Scientist: How does a small protein grip a surface crowded with carboxylates, broken here and there by aromatic rings? That is the problem at this site on a DUF6985 domain-containing protein.

The target sequence is: MMEFPLLGTLSHDADYDWLVSAPVAVPALDGLECEFLLEGYADDAHPEEFHEAVRRFLKAGPDMLRAAQQHIYYYYLDCARLAKSEKRDCPDIQHAAQLWDHLEFGAEILVRRRTNAEQGVYLVLECDCDWNEEDGLQIVFREGTHVSRVSAFDDFLSNQEVYGLAELDGIVYQSPG

The starting minibinder, 76 residues long, is: MDFKEDVQEILDRHENNPNLREFREHYIEYGRPDMTLDEFAEDYRERNGGKSLSFRRMKYLVRSKLDRRERRRERQ

Structure prediction before any mutation:
Amino acid sequence: MMEFPLLGTLSHDADYDWLVSAPVAVPALDGLECEFLLEGYADDAHPEEFHEAVRRFLKAGPDMLRAAQQHIYYYYLDCARLAKSEKRDCPDIQHAAQLWDHLEFGAEILVRRRTNAEQGVYLVLECDCDWNEEDGLQIVFREGTHVSRVSAFDDFLSNQEVYGLAELDGIVYQSPG
Amino acid sequence: MDFKEDVQEILDRHENNPNLREFREHYIEYGRPDMTLDEFAEDYRERNGGKSLSFRRMKYLVRSKLDRRERRRERQ
Repeated sequence: MMEFPLLGTLSHDADYDWLVSAPVAVPALDGLECEFLLEGYADDAHPEEFHEAVRRFLKAGPDMLRAAQQHIYYYYLDCARLAKSEKRDCPDIQHAAQLWDHLEFGAEILVRRRTNAEQGVYLVLECDCDWNEEDGLQIVFREGTHVSRVSAFDDFLSNQEVYGLAELDGIVYQSPG
Repeated sequence: MDFKEDVQEILDRHENNPNLREFREHYIEYGRPDMTLDEFAEDYRERNGGKSLSFRRMKYLVRSKLDRRERRRERQ
């Protein structure tokens, strides 16, 4: 049995080989209770980096999500353009601030490092969004609260991983080619 | 819910996603219409003598997409 600061006792999920918390209220998500899914934590050489990333995330205010807003809106605009070209319905979101009425936060927060990266613990928030019901939305937070990627949910932590281009590592939203 | 049809649609939409390669290869060989995702994953584990990090990540991604499809159907 392993204890994690602020999350309590973790249980092991043998199917995914990660550690899972009980639901914990996340203030930045208006108190939504989320399970935290810790991949690689048990054997990590620097477990305190996981503790600190989670602590920052749990202490974050609404400005954390606000930093993602324009990037999520760019994602929406690309989806809307594609829907129009394919003659499919898509919600009409006229201003970026309205996008929050068009998504729902998931209740699972994945916490892990990049597979091929040297540093940093990331948190992943998966959301449903009505402009791409098939692929959803993910918001990736580097080291707690820094929004580092916005995309369809594809299980990549950075655009460098997706496209194999080093210059995309700092890009939050990359329009697909 | 038809697991095979939903999984096939996911794999078709994401044929260029390398995170799904191992899952796709196993699914093509051994997927059956009456399997759940958990049963399919256990079949993989049994045939391959253990865990694959790539396969576990792919299972989570596929589960997330299946759950999203189910929530969408419930809203209809």

Colleague: Every structure and effect we discuss is predicted, and none comes from measurement. The binder lays its fourth helix across the target's strands and loops, with Y60 and L61 against target F153 and basic side chains facing the surrounding acids.

Scientist: Take that as the parent sequence. Does N17Q/D38L/Y60R/R69E leave binding unchanged?

Colleague: No, predicted binding goes down, and the mutant cannot be placed reliably on the target. In the parent, Y60 rests against target Y16, W18, L37 and F153, while R69 pairs with target E134. Binder N17 only grazes the surface, and D38 sits near the like-charged target D15. Reversing the charge at 69 may cause repulsion, but the mutations come together, so none can be singled out.

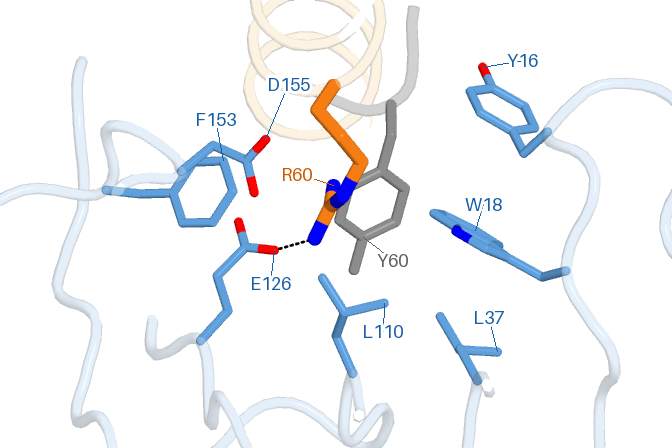
Y60R near target Y16, W18, L37 and F153, with the old side chain gray, the new one orange and target residues blue. The close-ups each come from a single predicted structure, whose polar contacts are dashed; some don't hold up in repeat predictions, and the text doesn't count them.

Scientist: Tell me whether K65F binds better or worse than the parent sequence.

Colleague: Better, by prediction, so it becomes the parent. On helix 4, the lysine forms a salt bridge with target D135, whereas the phenylalanine lies against both D135 and F153. Elsewhere, binder N19 gains a hydrogen bond to the backbone of target D155, and R75 loses its pairing with target E133. Covering the target's ring may be worth more than an ion pair competing with water.

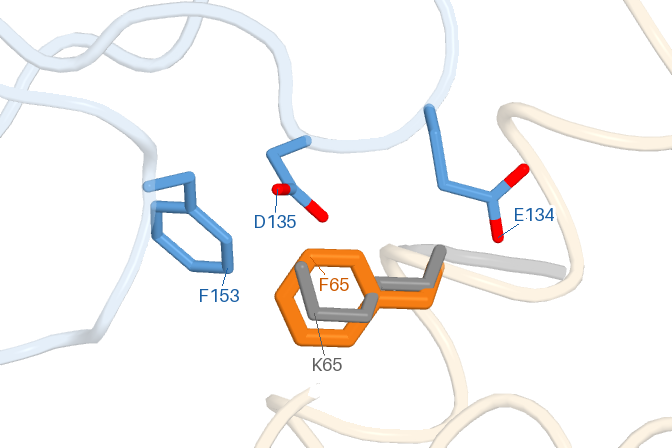
K65F beside target E134, D135 and F153.

Scientist: So if I introduce R56K, does binding go down?

Colleague: No, it is predicted to hold roughly steady, and the parent keeps R56. Lysine preserves this helix 4 position's salt bridge to target D17 and its packing against Y16 and D17. The hydrogen bond to the Y16 backbone goes, as do some contacts of binder K59 and Y60. Charge and a long side chain seem to suffice.

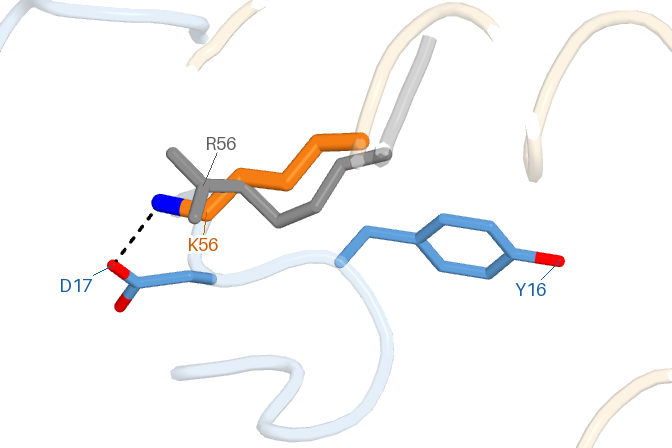
R56K beside target Y16 and D17.

Scientist: Does Y60R alone leave binding unchanged?

Colleague: Yes, modelled binding is about the same, so Y60 stays. Arginine still lies against target Y16 and W18. It gives up target L37, F153 and the hydrogen bond to E108, but reaches L110 and forms salt bridges with E39 and D155, though close to the positive R112. These exchanges appear to balance, suggesting that Y60R alone does not explain the earlier loss.

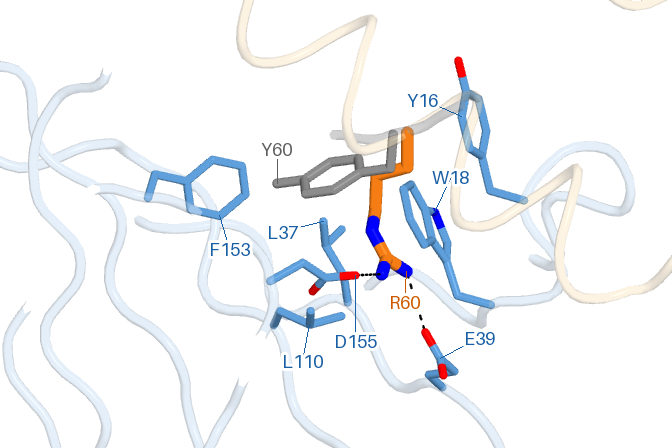
Y60R among target Y16, W18, E39, L110 and D155.

Scientist: Is R57Y better or worse than the parent?

Colleague: Far worse in the prediction, with no dependable bound arrangement. R57, on helix 4, packs against target E39 and pairs with its charge. Tyrosine would relieve any repulsion from target R112 nearby, but cannot make that salt bridge. Either the missing charge or the rigid ring could be responsible.

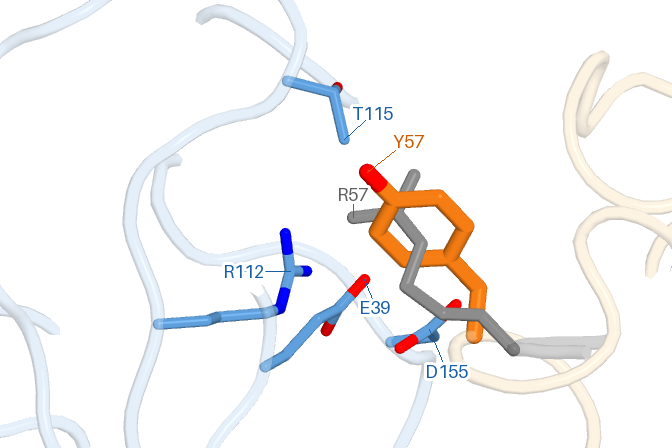
R57Y near target E39, R112, T115 and D155.

Scientist: If I introduce Y60F/L61H/F65V/R72N, does binding go down?

Colleague: Yes, computed binding drops. Along helix 4, F60 keeps the aromatic packing but lacks the hydroxyl that bonds to target E108. H61 retains target D154 while losing F153 and D155, and the smaller V65 leaves D135 and F153. N72 trades a salt bridge with target E133 for a hydrogen bond to its backbone. Thinner coverage of F153 is one plausible cause among several.

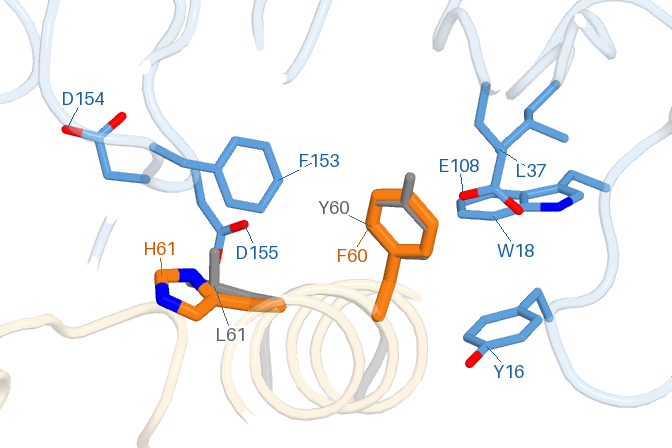
Y60F/L61H near target Y16, W18, E108, F153 and D154.

Scientist: Does S54A leave binding unchanged?

Colleague: No, predicted binding goes up, and S54A joins K65F in the parent. Neither residue has a lasting contact with the target, and binder R56 and Y60 actually lose hydrogen bonds, so the contacts do not explain the gain. Alanine favors helices more than serine does and may steady helix 4.

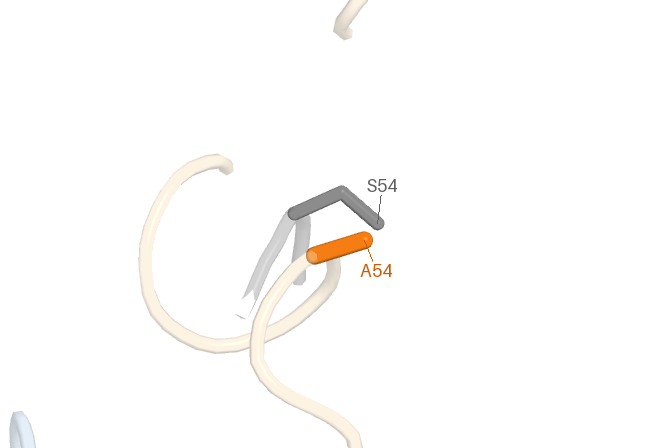
S54A, with no target residue close enough to be drawn.

Scientist: Tell me whether L61E leaves binding better or worse.

Colleague: Much worse, as modelled, and the complex becomes uncertain. Leucine extends from helix 4 onto target F153, D154 and D155. Glutamate would put a negative charge beside those aspartates and take a hydrophobic partner from the ring, both probably costly.

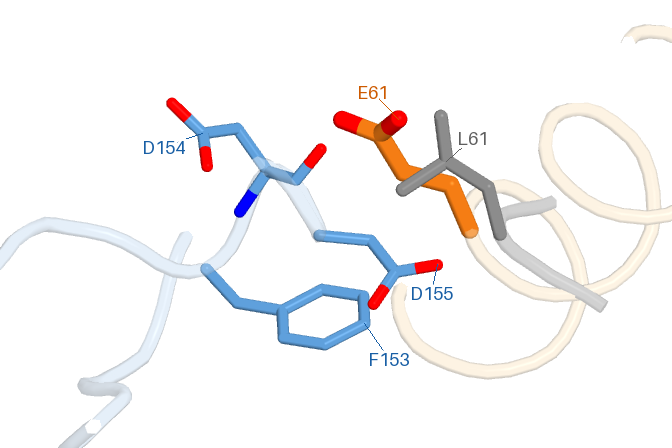
L61E beside target F153, D154 and D155.

Scientist: So with R57Q/Y60M/F65Y/R68W, does binding go down?

Colleague: Yes, it is predicted to drop steeply, leaving no trustworthy picture of the new contacts. In the parent, R68 bridges target E126 and D128 and lies along the loop from E133 to G136, hydrogen bonding to its backbone. This helix 4 mutant removes that charge and R57's, while altering residues that touch the target's rings. Lost ion pairs are a likely cause, though no mutation is isolated.

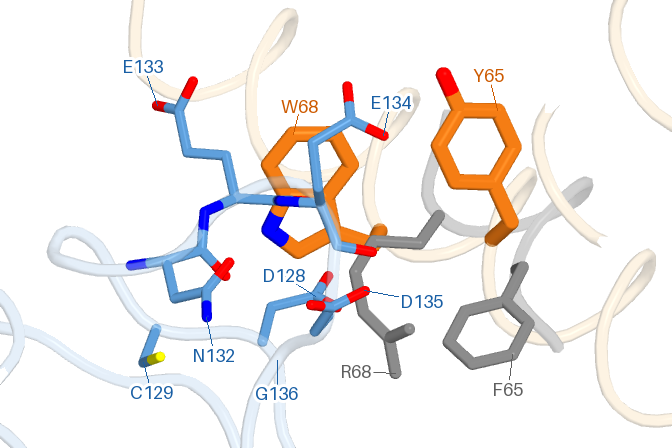
R68W/F65Y laid onto the earlier design's pose, near target D128 and N132 to G136.

Scientist: Does K51N/R57H/R68Y/R72W leave binding unchanged?

Colleague: No, computed binding falls sharply, with no clear placement on the target. K51, in a loop, has no stable partner in the parent, but R57 pairs with target E39, R68 with E126 and D128, and R72 with E134. Largely neutral rings probably cannot replace those arginines among the acids, although their separate shares are unknown.

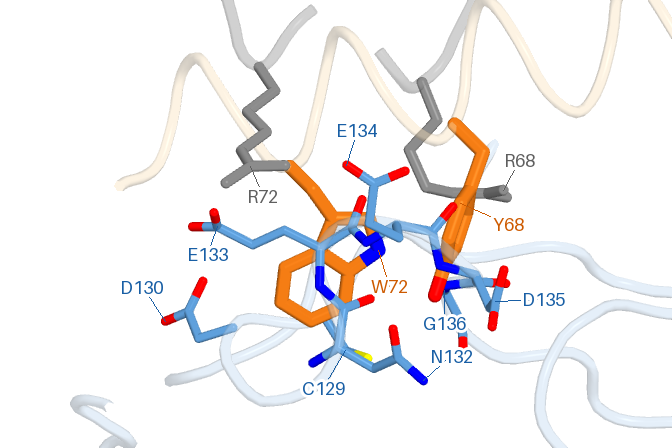
R68Y/R72W laid onto the earlier design's pose, near target D130, E133, E134 and D135.

Scientist: Does L20V bind better or worse than the parent?

Colleague: Better, the prediction says, and it is carried forward. Neither side chain at this helix 2 position consistently touches the target. Nearby, binder H14 moves from target D135 to D154, N17 gains a hydrogen bond to target D155, and P18 leaves target F156. The smaller residue may let the binder settle differently, but these mixed changes give no clear explanation.

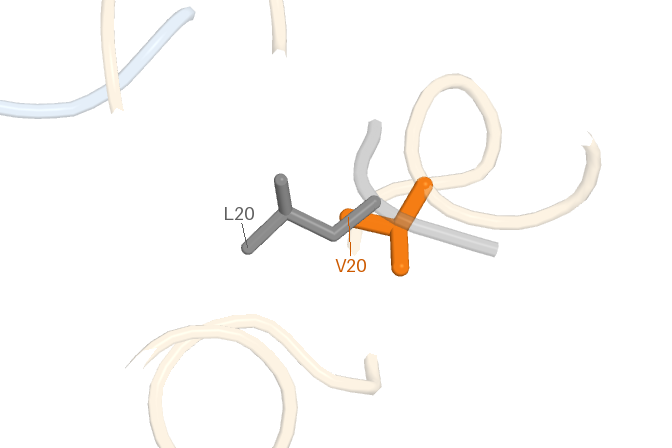
L20V, with no target residue near enough to be shown.

Scientist: If I introduce V62L, does binding go down?

Colleague: Yes, the predicted drop is large. Position 62 is on helix 4, but neither valine nor leucine engages the target. Binder H14 and N17 lose their new contacts, while others appear, including a salt bridge from R57 to target D155. That hardly accounts for the size of the loss. Perhaps the larger side chain disturbs the binder's own packing.

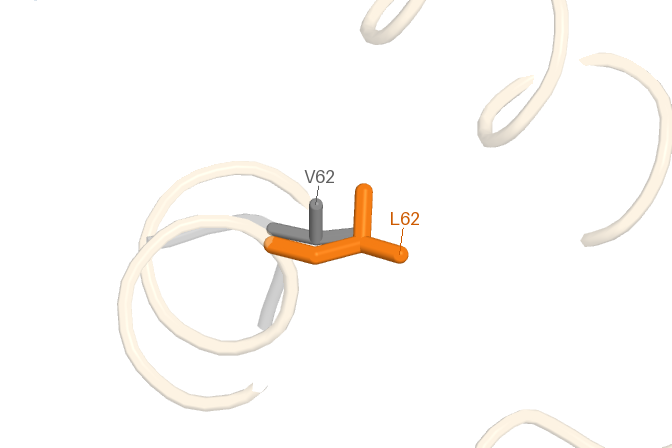
V62L, with no target residue within drawing range.

Scientist: Does L53E leave binding unchanged?

Colleague: No, modelled binding goes down. Leucine, early in helix 4, rests against target E39, and glutamate turns that contact into a meeting of like charges. Binder R56 gains a salt bridge to E39, while R13 loses its bridge to target E134. Repulsion and lost packing probably outweigh the new pairing.

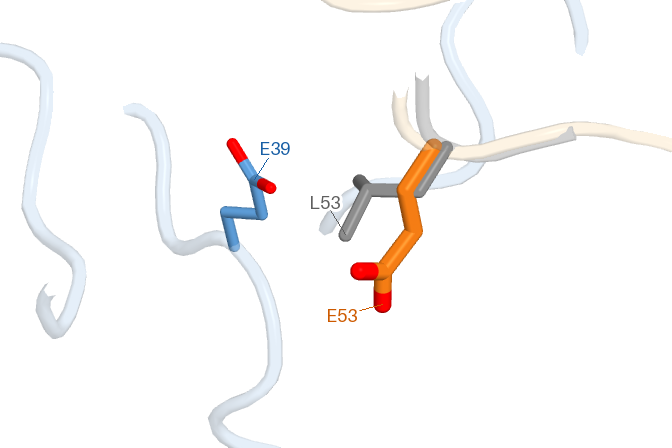
L53E beside target E39.

Scientist: Tell me whether R56M/R63Y/F65W/R72H binds better or worse.

Colleague: Worse, by prediction, so the parent stands. M56 still touches target Y16 but loses the salt bridge to D17, and Y63 gives up the one to target E108. H72 hydrogen bonds to target E133 in place of ion pairs with E133 and E134. W65 gains a hydrogen bond to the backbone of target F153, where the parent's F65 now only brushes E134. The lost charges along helix 4 may dominate, but the effects are entangled.

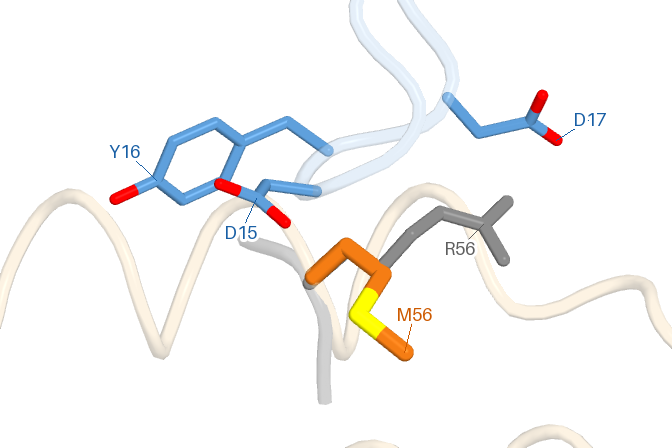
R56M beside target D15, Y16 and D17.

Scientist: So if I introduce Y27F/G50P/D67R/R71K, does binding go down?

Colleague: No, it is predicted to go up, and all four mutations are kept. On helix 4, D67 has no regular partner, whereas R67 forms salt bridges with target E126 and D128. K71 keeps the pairing with target D128 and adds E104. Positions 27, in helix 2, and 50, in a loop, make no lasting target contact, though binder K51 now pairs with target D15. A better charge match is a reasonable explanation, but the credit belongs to the set.

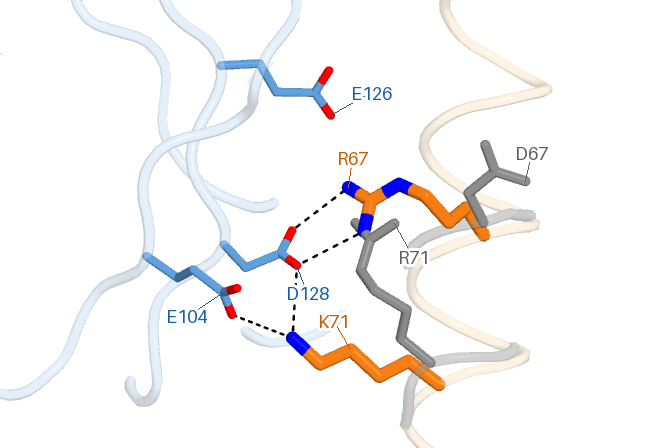
R71K/D67R beside target E104, E126 and D128.

Scientist: Which design is best overall?

Colleague: The one carrying L20V/Y27F/G50P/S54A/K65F/D67R/R71K. It is predicted to bind far better than the start, with a confidently modelled interface.

Its sequence is: MDFKEDVQEILDRHENNPNVREFREHFIEYGRPDMTLDEFAEDYRERNGPKSLAFRRMKYLVRSFLRRREKRRERQ

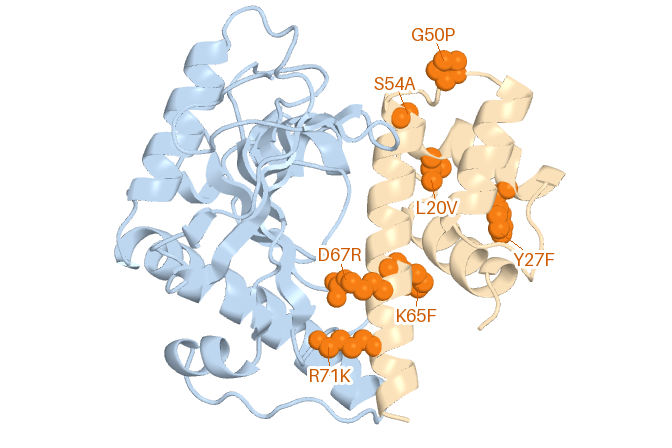
The whole final complex, with the target pale blue, the binder pale orange and side chains that differ from the start as orange spheres.

Scientist: What does this target want from a binder?

Colleague: The predictions favor a positively charged helix with a hydrophobic center. Binder R56 and K59 meet target D17 and D15, R57 meets E39, and R63 meets E108. Further along, binder R67, R68 and K71 serve the acids around target D128, while R69 and R72 pair with E134. R57 has the most direct support, and lysine is tolerated at 56.

At the center, they favor leucine at 61 against target F153, phenylalanine over lysine at 65, and tyrosine or arginine at 60 against target Y16 and W18. Away from direct contact, they prefer valine at 20 and 62 and alanine at 54. They disfavor glutamate at 53 or 61, leucine at 62, and exchanging groups of interface arginines for neutral side chains.